# Mutants of a minibinder against a WXG100 family protein

The target is a WXG100 family type VII secretion target from Pseudonocardiaceae, and the sequence used here may be one domain of it. Its binding site is a largely hydrophobic surface formed by helices and a connecting loop.

Target sequence: MKDGFRTDSERLTRHAGEFGGLAERASSIAAELNRTLDSLGQPWGKDEVGQSFAAIYSGPSTAIRSGVDTASGQLRDMGDRLTAMARAYRDAESSAADGFDKV

The binder is a 90-residue minibinder that meets this surface mainly with its first two helices.

Starting design: SIEEKMNILAAHAARIIILTVKAIMDLSEEVRNKFADQAEKFANGAKELGYDEELVELMLELIEAAREFDREKVEEKIEEIQERIEELLA

Computed backbone of the complex, before any changes:
């Protein structure tokens, strides 16, 4: 039924948009996190207290920055794949409609 | 003083944890748990170094709320952390 194909394509397009929105939000939060971490510089200084803090901070902060960048890219890739599927469904819907008209 | 510097650094640690949790709540469970592991490693390091015990416990509770995908508890713990930071820096 043509409405079924169109509804499925519209649902896929909406989901692709939702993943695009999530990717943009994740990218914005990643940028804020990176700016906050960069603006800290070395507020802890060179003394024993500050160096002890730096020692527990550096590993987790690097892992978190890298992970957020990766996650936002994965959300964008998912949105792109859903967009491609929606396009394929529209093409299949058009082909089915054309075939029906010829019969 | 040493205590004053430690409180300033503890506040920074708590703010980093808050930003991390905010960033991960919209991500998949697998990714969220990986970030929570790193945030917990950071918070446990602060605990071992003797930073404010109440603040560190709140940080750990916030991280667990994120793992549980409990948005209401996340917001509650963020508020409690902010209140403790104000007390420490007053």
């Amino acid at each position: 039924m043509k409405d079924g194909f169109r509804t499925d394509s519209e649902r896929l397009t909406r989901h692709a948009g939702e993943f695009g929105g999530l990717a943009e939000r994740a990218s914005s939060i990643a940028a804020e996190l990176n700016r906050t971490l960069d603006s800290l510089g070395q507020p802890w200084g060179k003394d024993e207290v500050g160096q002890s803090f730096a020692a527990i901070y550096s590993g987790p902060s690097t892992a978190i920055r890298s992970g957020v960048d990766t996650a936002s890219g994965q959300l964008r890739d998912m949105g792109d794949r859903l967009t491609a599927m929606a396009r394929a469904y529209r093409d299949a819907e058009s082909s089915a409609a054309d075939g029906f008209d010829k019969v | 003083s040493i205590e004053e510097k430690m409180n300033i650094l503890a506040a920074h640690a708590a703010r980093i944890i808050i930003l991390t949790v905010k960033a991960i709540m919209d991500l998949s469970e697998e990714v969220r748990n990986k970030f929570a592991d790193q945030a917990e490693k950071f918070a446990n390091g602060a605990k071992e170094l003797g930073y404010d015990e109440e603040l560190v416990e709140l940080m750990l509770e916030l991280i667990e709320a994120a793992r549980e995908f409990d948005r209401e508890k996340v917001e509650e713990k963020i508020e409690e952390i902010q209140e403790r930071i104000e007390e420490l820096l007053a």

All structures and outcomes here come from computation, and none from a laboratory measurement. Each mutant is built on the best design so far and compared with it, and its mutations carry forward only if it ranks higher.

## L27E

Binder L27 sits in the loop after helix 1 and rests against target A71 and L75. Predicted affinity for the L27E variant goes down. The mutant cannot be placed reliably on the target, so its contacts are unknown. A likely cause is the cost of bringing a charged carboxylate up to two nonpolar side chains.

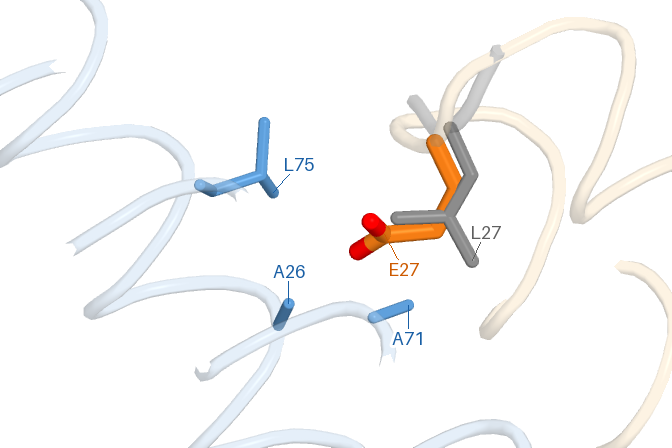
L27E near target A26, A71 and L75, with the old side chain in gray, the new one in orange and target residues in blue. These views use one predicted model apiece and draw its polar contacts as dashes; the text counts only contacts that most of the models share.

## L9G

Binder L9, on helix 1, lies against the aromatic rings of target W44 and F53. Compared with the best design so far, L9G has lower predicted affinity. No dependable complex emerges. Glycine removes the side chain that covers those rings and also favors a helix less, and either effect could account for the loss.

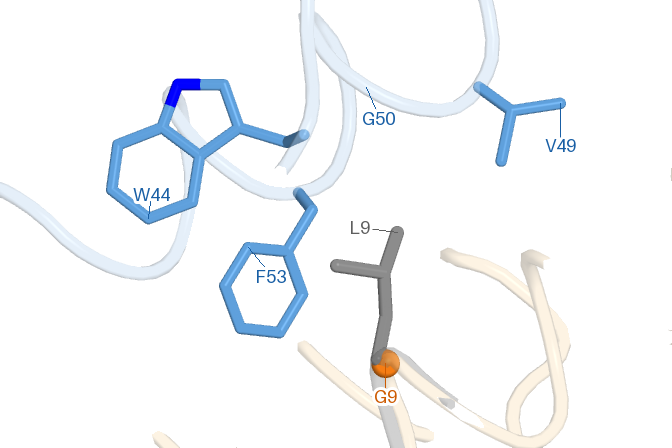
L9G beside target W44, V49, G50 and F53.

## I16T and L27F

Binder I16, on helix 1, touches target L37 and Y57, while loop residue L27 touches target A71 and L75. The I16T/L27F variant is predicted to be a stronger binder than the best design so far, and both mutations carry forward.

T16 keeps target Y57 but lets go of L37, and F27 lies against target A26 and A71. Elsewhere, binder L9 gains target P43, binder H12 gains target P43 and Y57, and binder L19 loses target E32. The smaller threonine may let helix 1 settle closer to the target's loop, although this mutant alone cannot divide the credit.

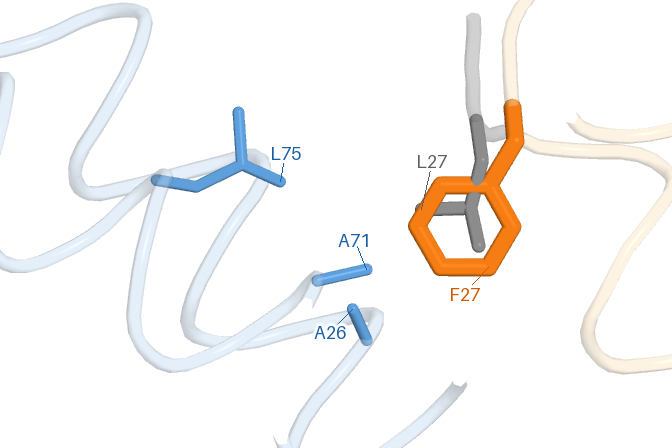
L27F with target A26, A71 and L75.

## K5N and F42W

Binder K5, on helix 1, lies against target W44, hydrogen-bonds to its backbone and forms a salt bridge with target D47. Binder F42, on helix 2, touches target F53, I56, Y57 and P60. Together, K5N and F42W greatly weaken predicted binding. With no trustworthy placement to inspect, losing the lysine's polar contacts and crowding by the larger indole ring are both possible causes.

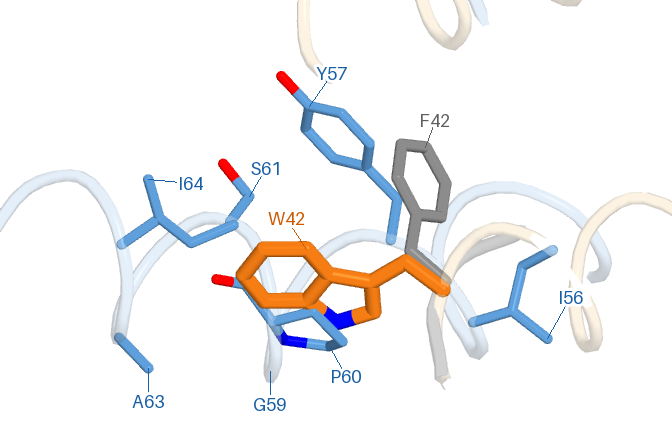
F42W among target I56, Y57, P60, S61 and I64.

## H12M, F35W and F42Y

Binder H12, on helix 1, touches target L40, P43, F53 and Y57. On helix 2, F35 covers target I64, G67 and V68, and F42 meets target F53, I56, Y57 and P60. Basically, these three mutations push predicted binding sharply downward. The binder's position becomes uncertain. Two enlarged aromatics may overfill the interface, and methionine lacks histidine's polar ring, but the effects cannot be separated.

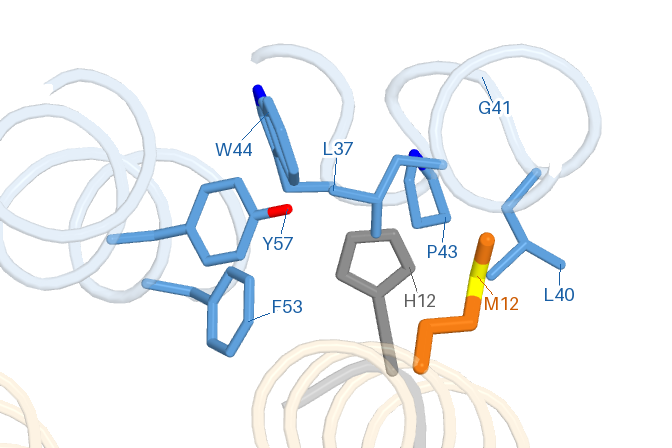
H12M surrounded by target L40, P43, W44, F53 and Y57.

## F35L and G45F

On binder helix 2, F35 contacts target I64, G67 and V68, whereas G45 only grazes target I56. The F35L/G45F mutant looks like a large step backward in the prediction. No convincing bound arrangement is found. A phenyl ring in place of glycine could hold the helices apart, though the smaller side chain at position 35 may also matter.

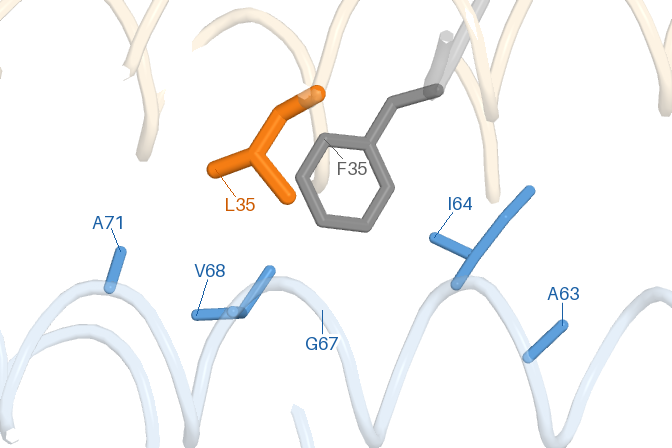
F35L facing target I64, G67 and V68.

## A46S

Binder A46, on helix 2, makes only glancing contact with target I56. Predicted affinity for the A46S variant falls steeply, and the complex is no longer modelled with confidence. So slight a contact does not explain the loss. Serine is more polar than alanine and less suited to a helix, so it may disturb the binder's own packing.

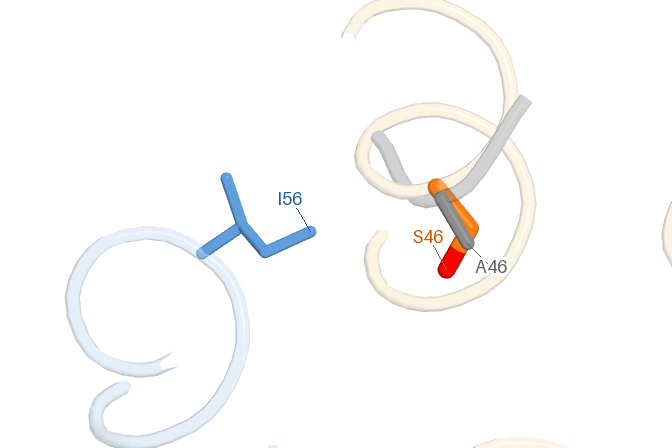
A46S next to target I56.

## T16I

Binder T16 touches target Y57, and this mutation restores the starting isoleucine while keeping F27. Against the best design so far, predicted affinity is lower.

I16 regains target L37, but binder L9 loses target P43 and binder H12 loses target P43 and Y57. These are the contacts that arrive with I16T/L27F. Threonine therefore contributes in its own right, probably by leaving room for its neighbors on helix 1 to engage.

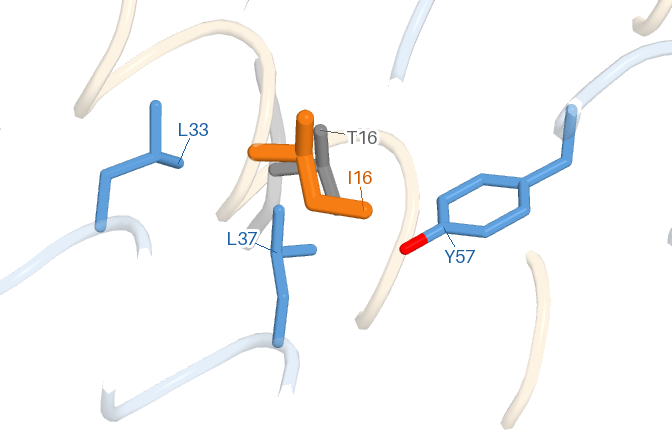
T16I with target L33, L37 and Y57.

## L19I and F42W

Binder L19, on helix 1, rests on target L33 and T36, and binder F42 on target F53, I56, Y57 and P60. The L19I/F42W variant is expected to be a weaker binder than the best design so far.

I19 keeps the same partners. W42 hydrogen-bonds to the backbone of target Y57 and touches Y57, P60, S61 and I64, leaving F53 and I56. The new bond does not make the pair an improvement, perhaps because the bulky indole or the β-branched isoleucine fits awkwardly.

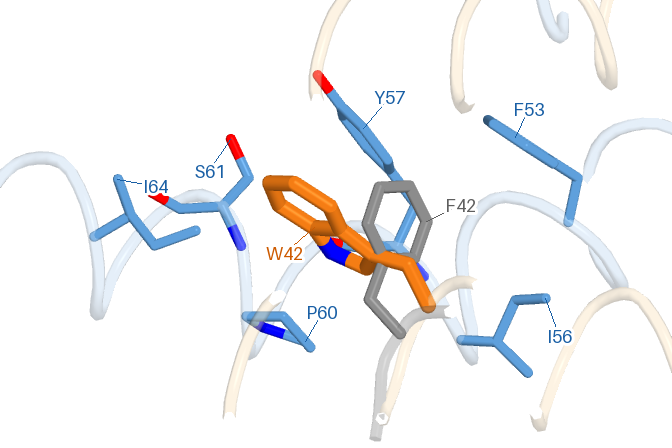
F42W alongside target F53, I56, Y57, P60, S61 and I64.

## F42M

Here methionine replaces binder F42, whose ring meets target F53, I56, Y57 and P60. F42M greatly improves predicted binding and carries forward.

M42 lies against target Y57, P60 and S61. Methionine is still hydrophobic but is slimmer and more flexible, so it may follow this stretch of helix better than a rigid ring can. That reading also fits the poor results of the mutants carrying tryptophan or tyrosine here.

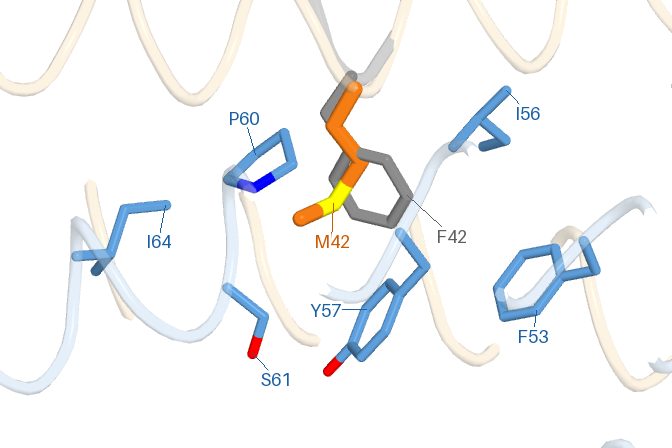
F42M with target F53, I56, Y57, P60 and S61.

## T20V, Q38A and G45I

Binder T20, on helix 1, touches target I64. On helix 2, Q38 reaches target P60, A63 and I64, and G45 brushes target I56. Taken together, the three mutations push predicted binding far downward. The prediction does not settle on a bound position. Alanine probably gives up glutamine's reach, and isoleucine adds bulk where there is no side chain to replace. The loss of the T20 hydroxyl could also contribute.

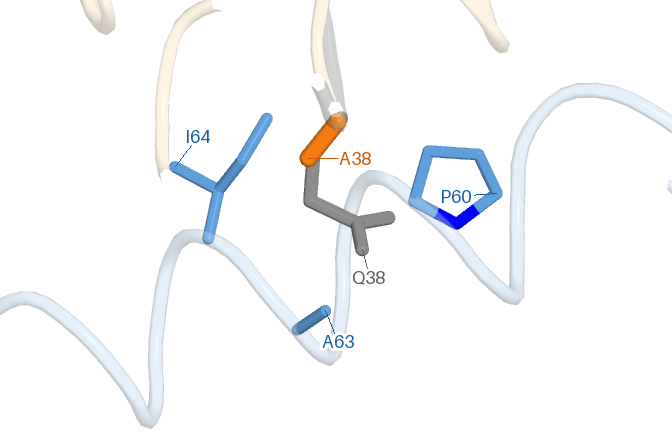
Q38A opposite target P60, A63 and I64.

## R15K, L19N and F35I

On binder helix 1, R15 touches target L40, and L19 touches target L33, T36 and L37. Binder F35 covers target I64, G67 and V68. The triple mutant looks like an improvement in predicted binding, and all three mutations carry forward.

K15 and I35 keep their predecessors' partners, while N19 retains only target T36. Binder D26 gains target I29, binder V31 gains target A71, and binder F27 loses target L75. Less bulk may let this end of the binder seat more closely, but no single mutation can be credited.

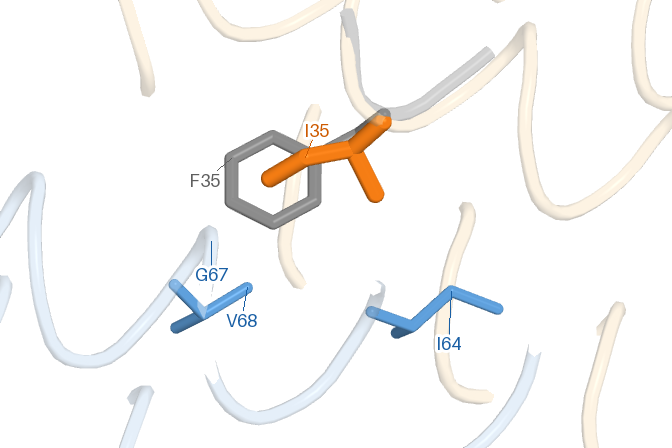
F35I against target I64, G67 and V68.

## K5N

Binder K5 still contacts target W44, including its backbone, and pairs with target D47. Predicted affinity for the K5N variant stays about the same, so lysine is kept.

N5 makes no consistent contact with the target. The lysine's polar bonds apparently add little, perhaps because water competes for them. This points toward F42W as the larger problem in K5N/F42W, although the surrounding sequence differs.

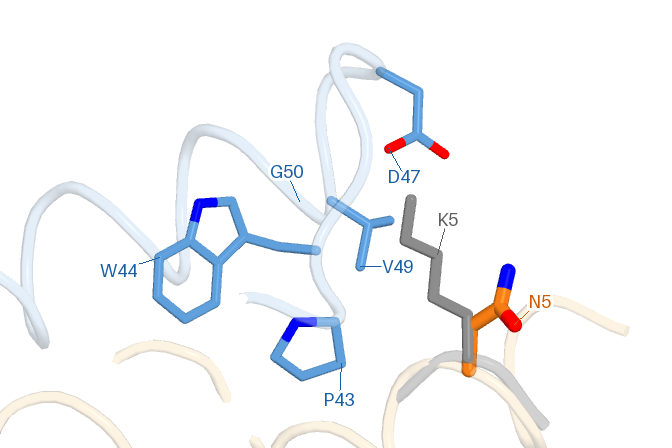
K5N near target P43, W44, D47 and V49.

## K5I and L9A

Binder K5 engages target W44 and D47, and binder L9 nestles among target P43, W44 and F53. Relative to the best design so far, K5I/L9A has much lower predicted affinity. Its contacts cannot be assigned reliably. Since asparagine is tolerated at position 5 and L9G is unfavorable alone, shortening L9 is the likelier cause, though isoleucine at position 5 may have its own cost.

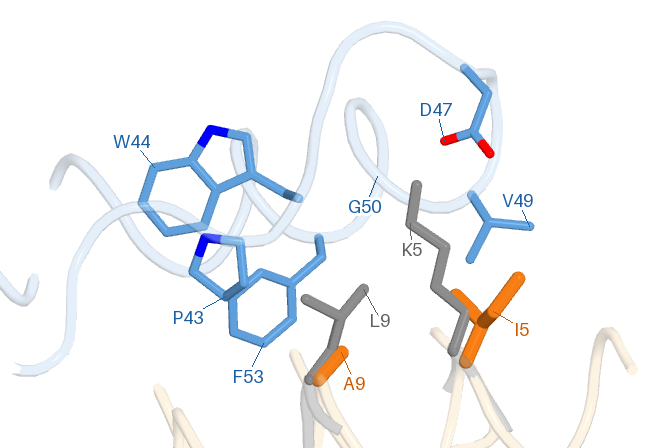
K5I and L9A with target P43, W44, D47 and F53.

## V31A, I35L and A39G

On binder helix 2, V31 touches target A71, I35 covers target I64, G67 and V68, and A39 skims target I64. This variant is predicted to bind about as well as the best design so far, and it is not carried forward.

L35 keeps the same partners, while A31 only grazes target A71 and G39 target I64. Binder F27 trades target A26 for I29, S72 and L75, and binder A23 loses target L33, so gains may offset losses. Leucine's acceptance here casts suspicion on G45F in the earlier F35L/G45F mutant.

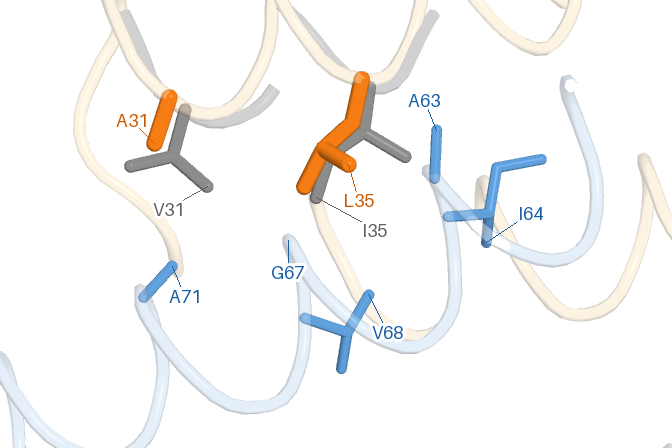
I35L and V31A along target I64, G67, V68 and A71.

## L9I and G45I

Binder L9 contacts target P43, W44 and F53, and binder G45 scarcely reaches target I56. L9I with G45I severely weakens predicted binding. There is no dependable model of the complex. Isoleucine branches closer to the backbone than leucine and may fit the aromatic patch poorly. Bulk at position 45 is again a suspect, though it is not tested alone.

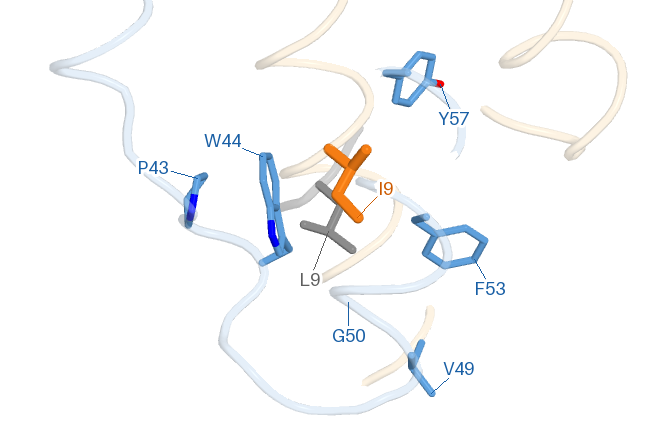
L9I among target P43, W44, F53 and Y57.

## K5I and L49V

Binder K5 meets target W44 and D47, while L49, on helix 2, rests on target S52 and I56. Basically, K5I/L49V pushes computed binding a long way down. Where the mutant would sit is unclear. Valine may be too short to replace leucine's packing, and both mutations put β-branched residues into helices, so either could be responsible.

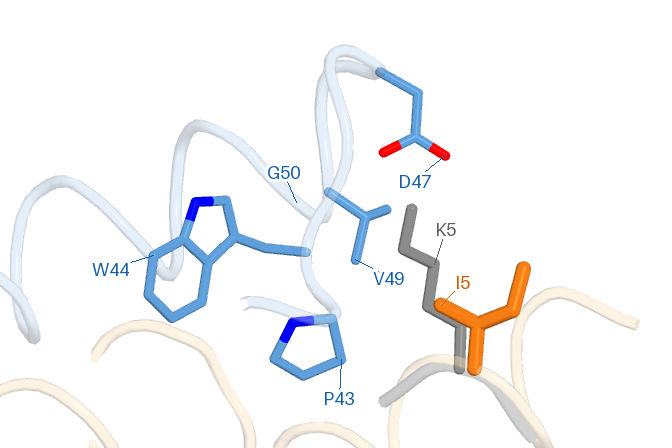
K5I beside target P43, W44, D47 and V49.

## F27N

Binder F27, in the loop, touches target A26, V68 and A71. Honestly, the F27N mutant looks like a wash in predicted binding, and phenylalanine stays.

N27 only brushes target A71, so the ring's contacts seem dispensable in this design. With a neutral polar residue tolerated, the earlier L27E loss may owe more to charge than to missing hydrophobic contact, although the two mutants have different backgrounds.

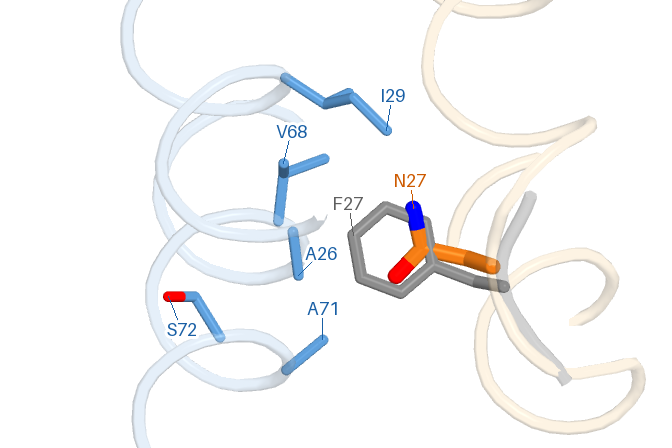
F27N with target A26, I29, V68, A71 and S72.

## K5Y and L49H

Binder K5 contacts target W44 and D47, and binder L49 contacts target S52 and I56. Predicted affinity for the K5Y/L49H variant drops sharply. No reliable bound structure results. Histidine's polar ring may be a poor substitute for leucine against target I56, and tyrosine may crowd the target's loop, but this pair does not distinguish the two.

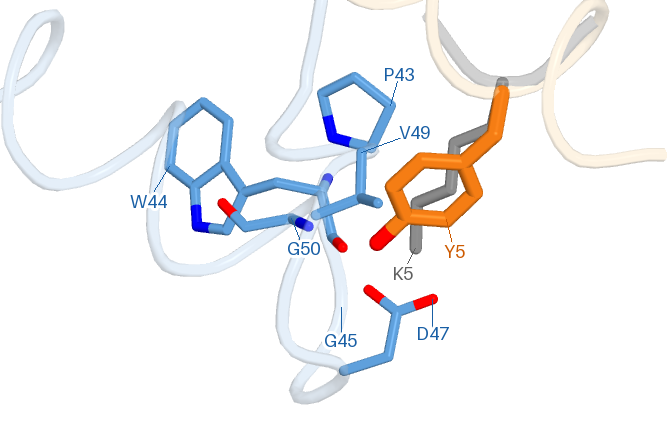
K5Y next to target P43, W44, D47 and V49.

## The final design

The best design overall is the R15K/L19N/F35I mutant, which also inherits I16T, L27F and F42M. It ranks far above the start in predicted binding, and its interface is modelled with confidence.

Final sequence: SIEEKMNILAAHAAKTIINTVKAIMDFSEEVRNKIADQAEKMANGAKELGYDEELVELMLELIEAAREFDREKVEEKIEEIQERIEELLA

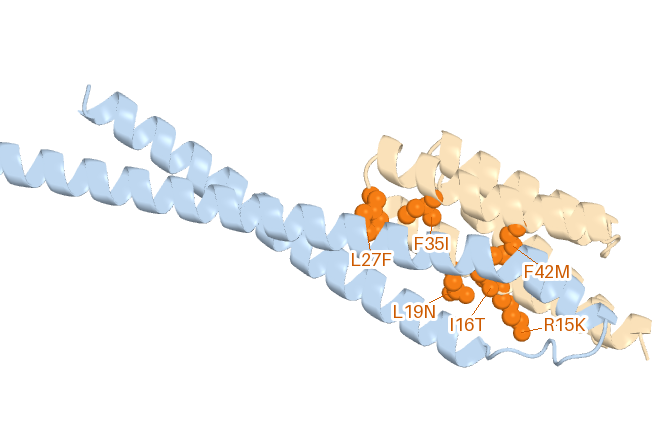
The whole final complex, with the target in pale blue, the binder in pale orange and side chains that differ from the start as orange spheres.

## What this target wants from a binder

The predictions favor a close fit around target W44, F53 and Y57. On binder helix 1, that means leucine at position 9 against target P43, W44 and F53, and threonine over isoleucine at 16. Binder T16 and H12 both hydrogen-bond to target Y57 in the final model.

On helix 2, they favor nonpolar side chains of moderate size. The clearest preference is flexible methionine at 42, against target Y57, P60 and S61. Isoleucine or leucine at 35 covers target I64, G67 and V68. Binder Q38 and L49 also appear worth keeping, although they change only alongside other residues. Positions 5 and 27 seem to carry less than their contacts suggest, since each accepts asparagine.

The predictions disfavor removing the binder's side chain at 9, glutamate at 27 and serine at 46. On the less direct evidence of combined mutations, they also disfavor larger aromatics at 35 and 42 and bulky replacements for binder G45.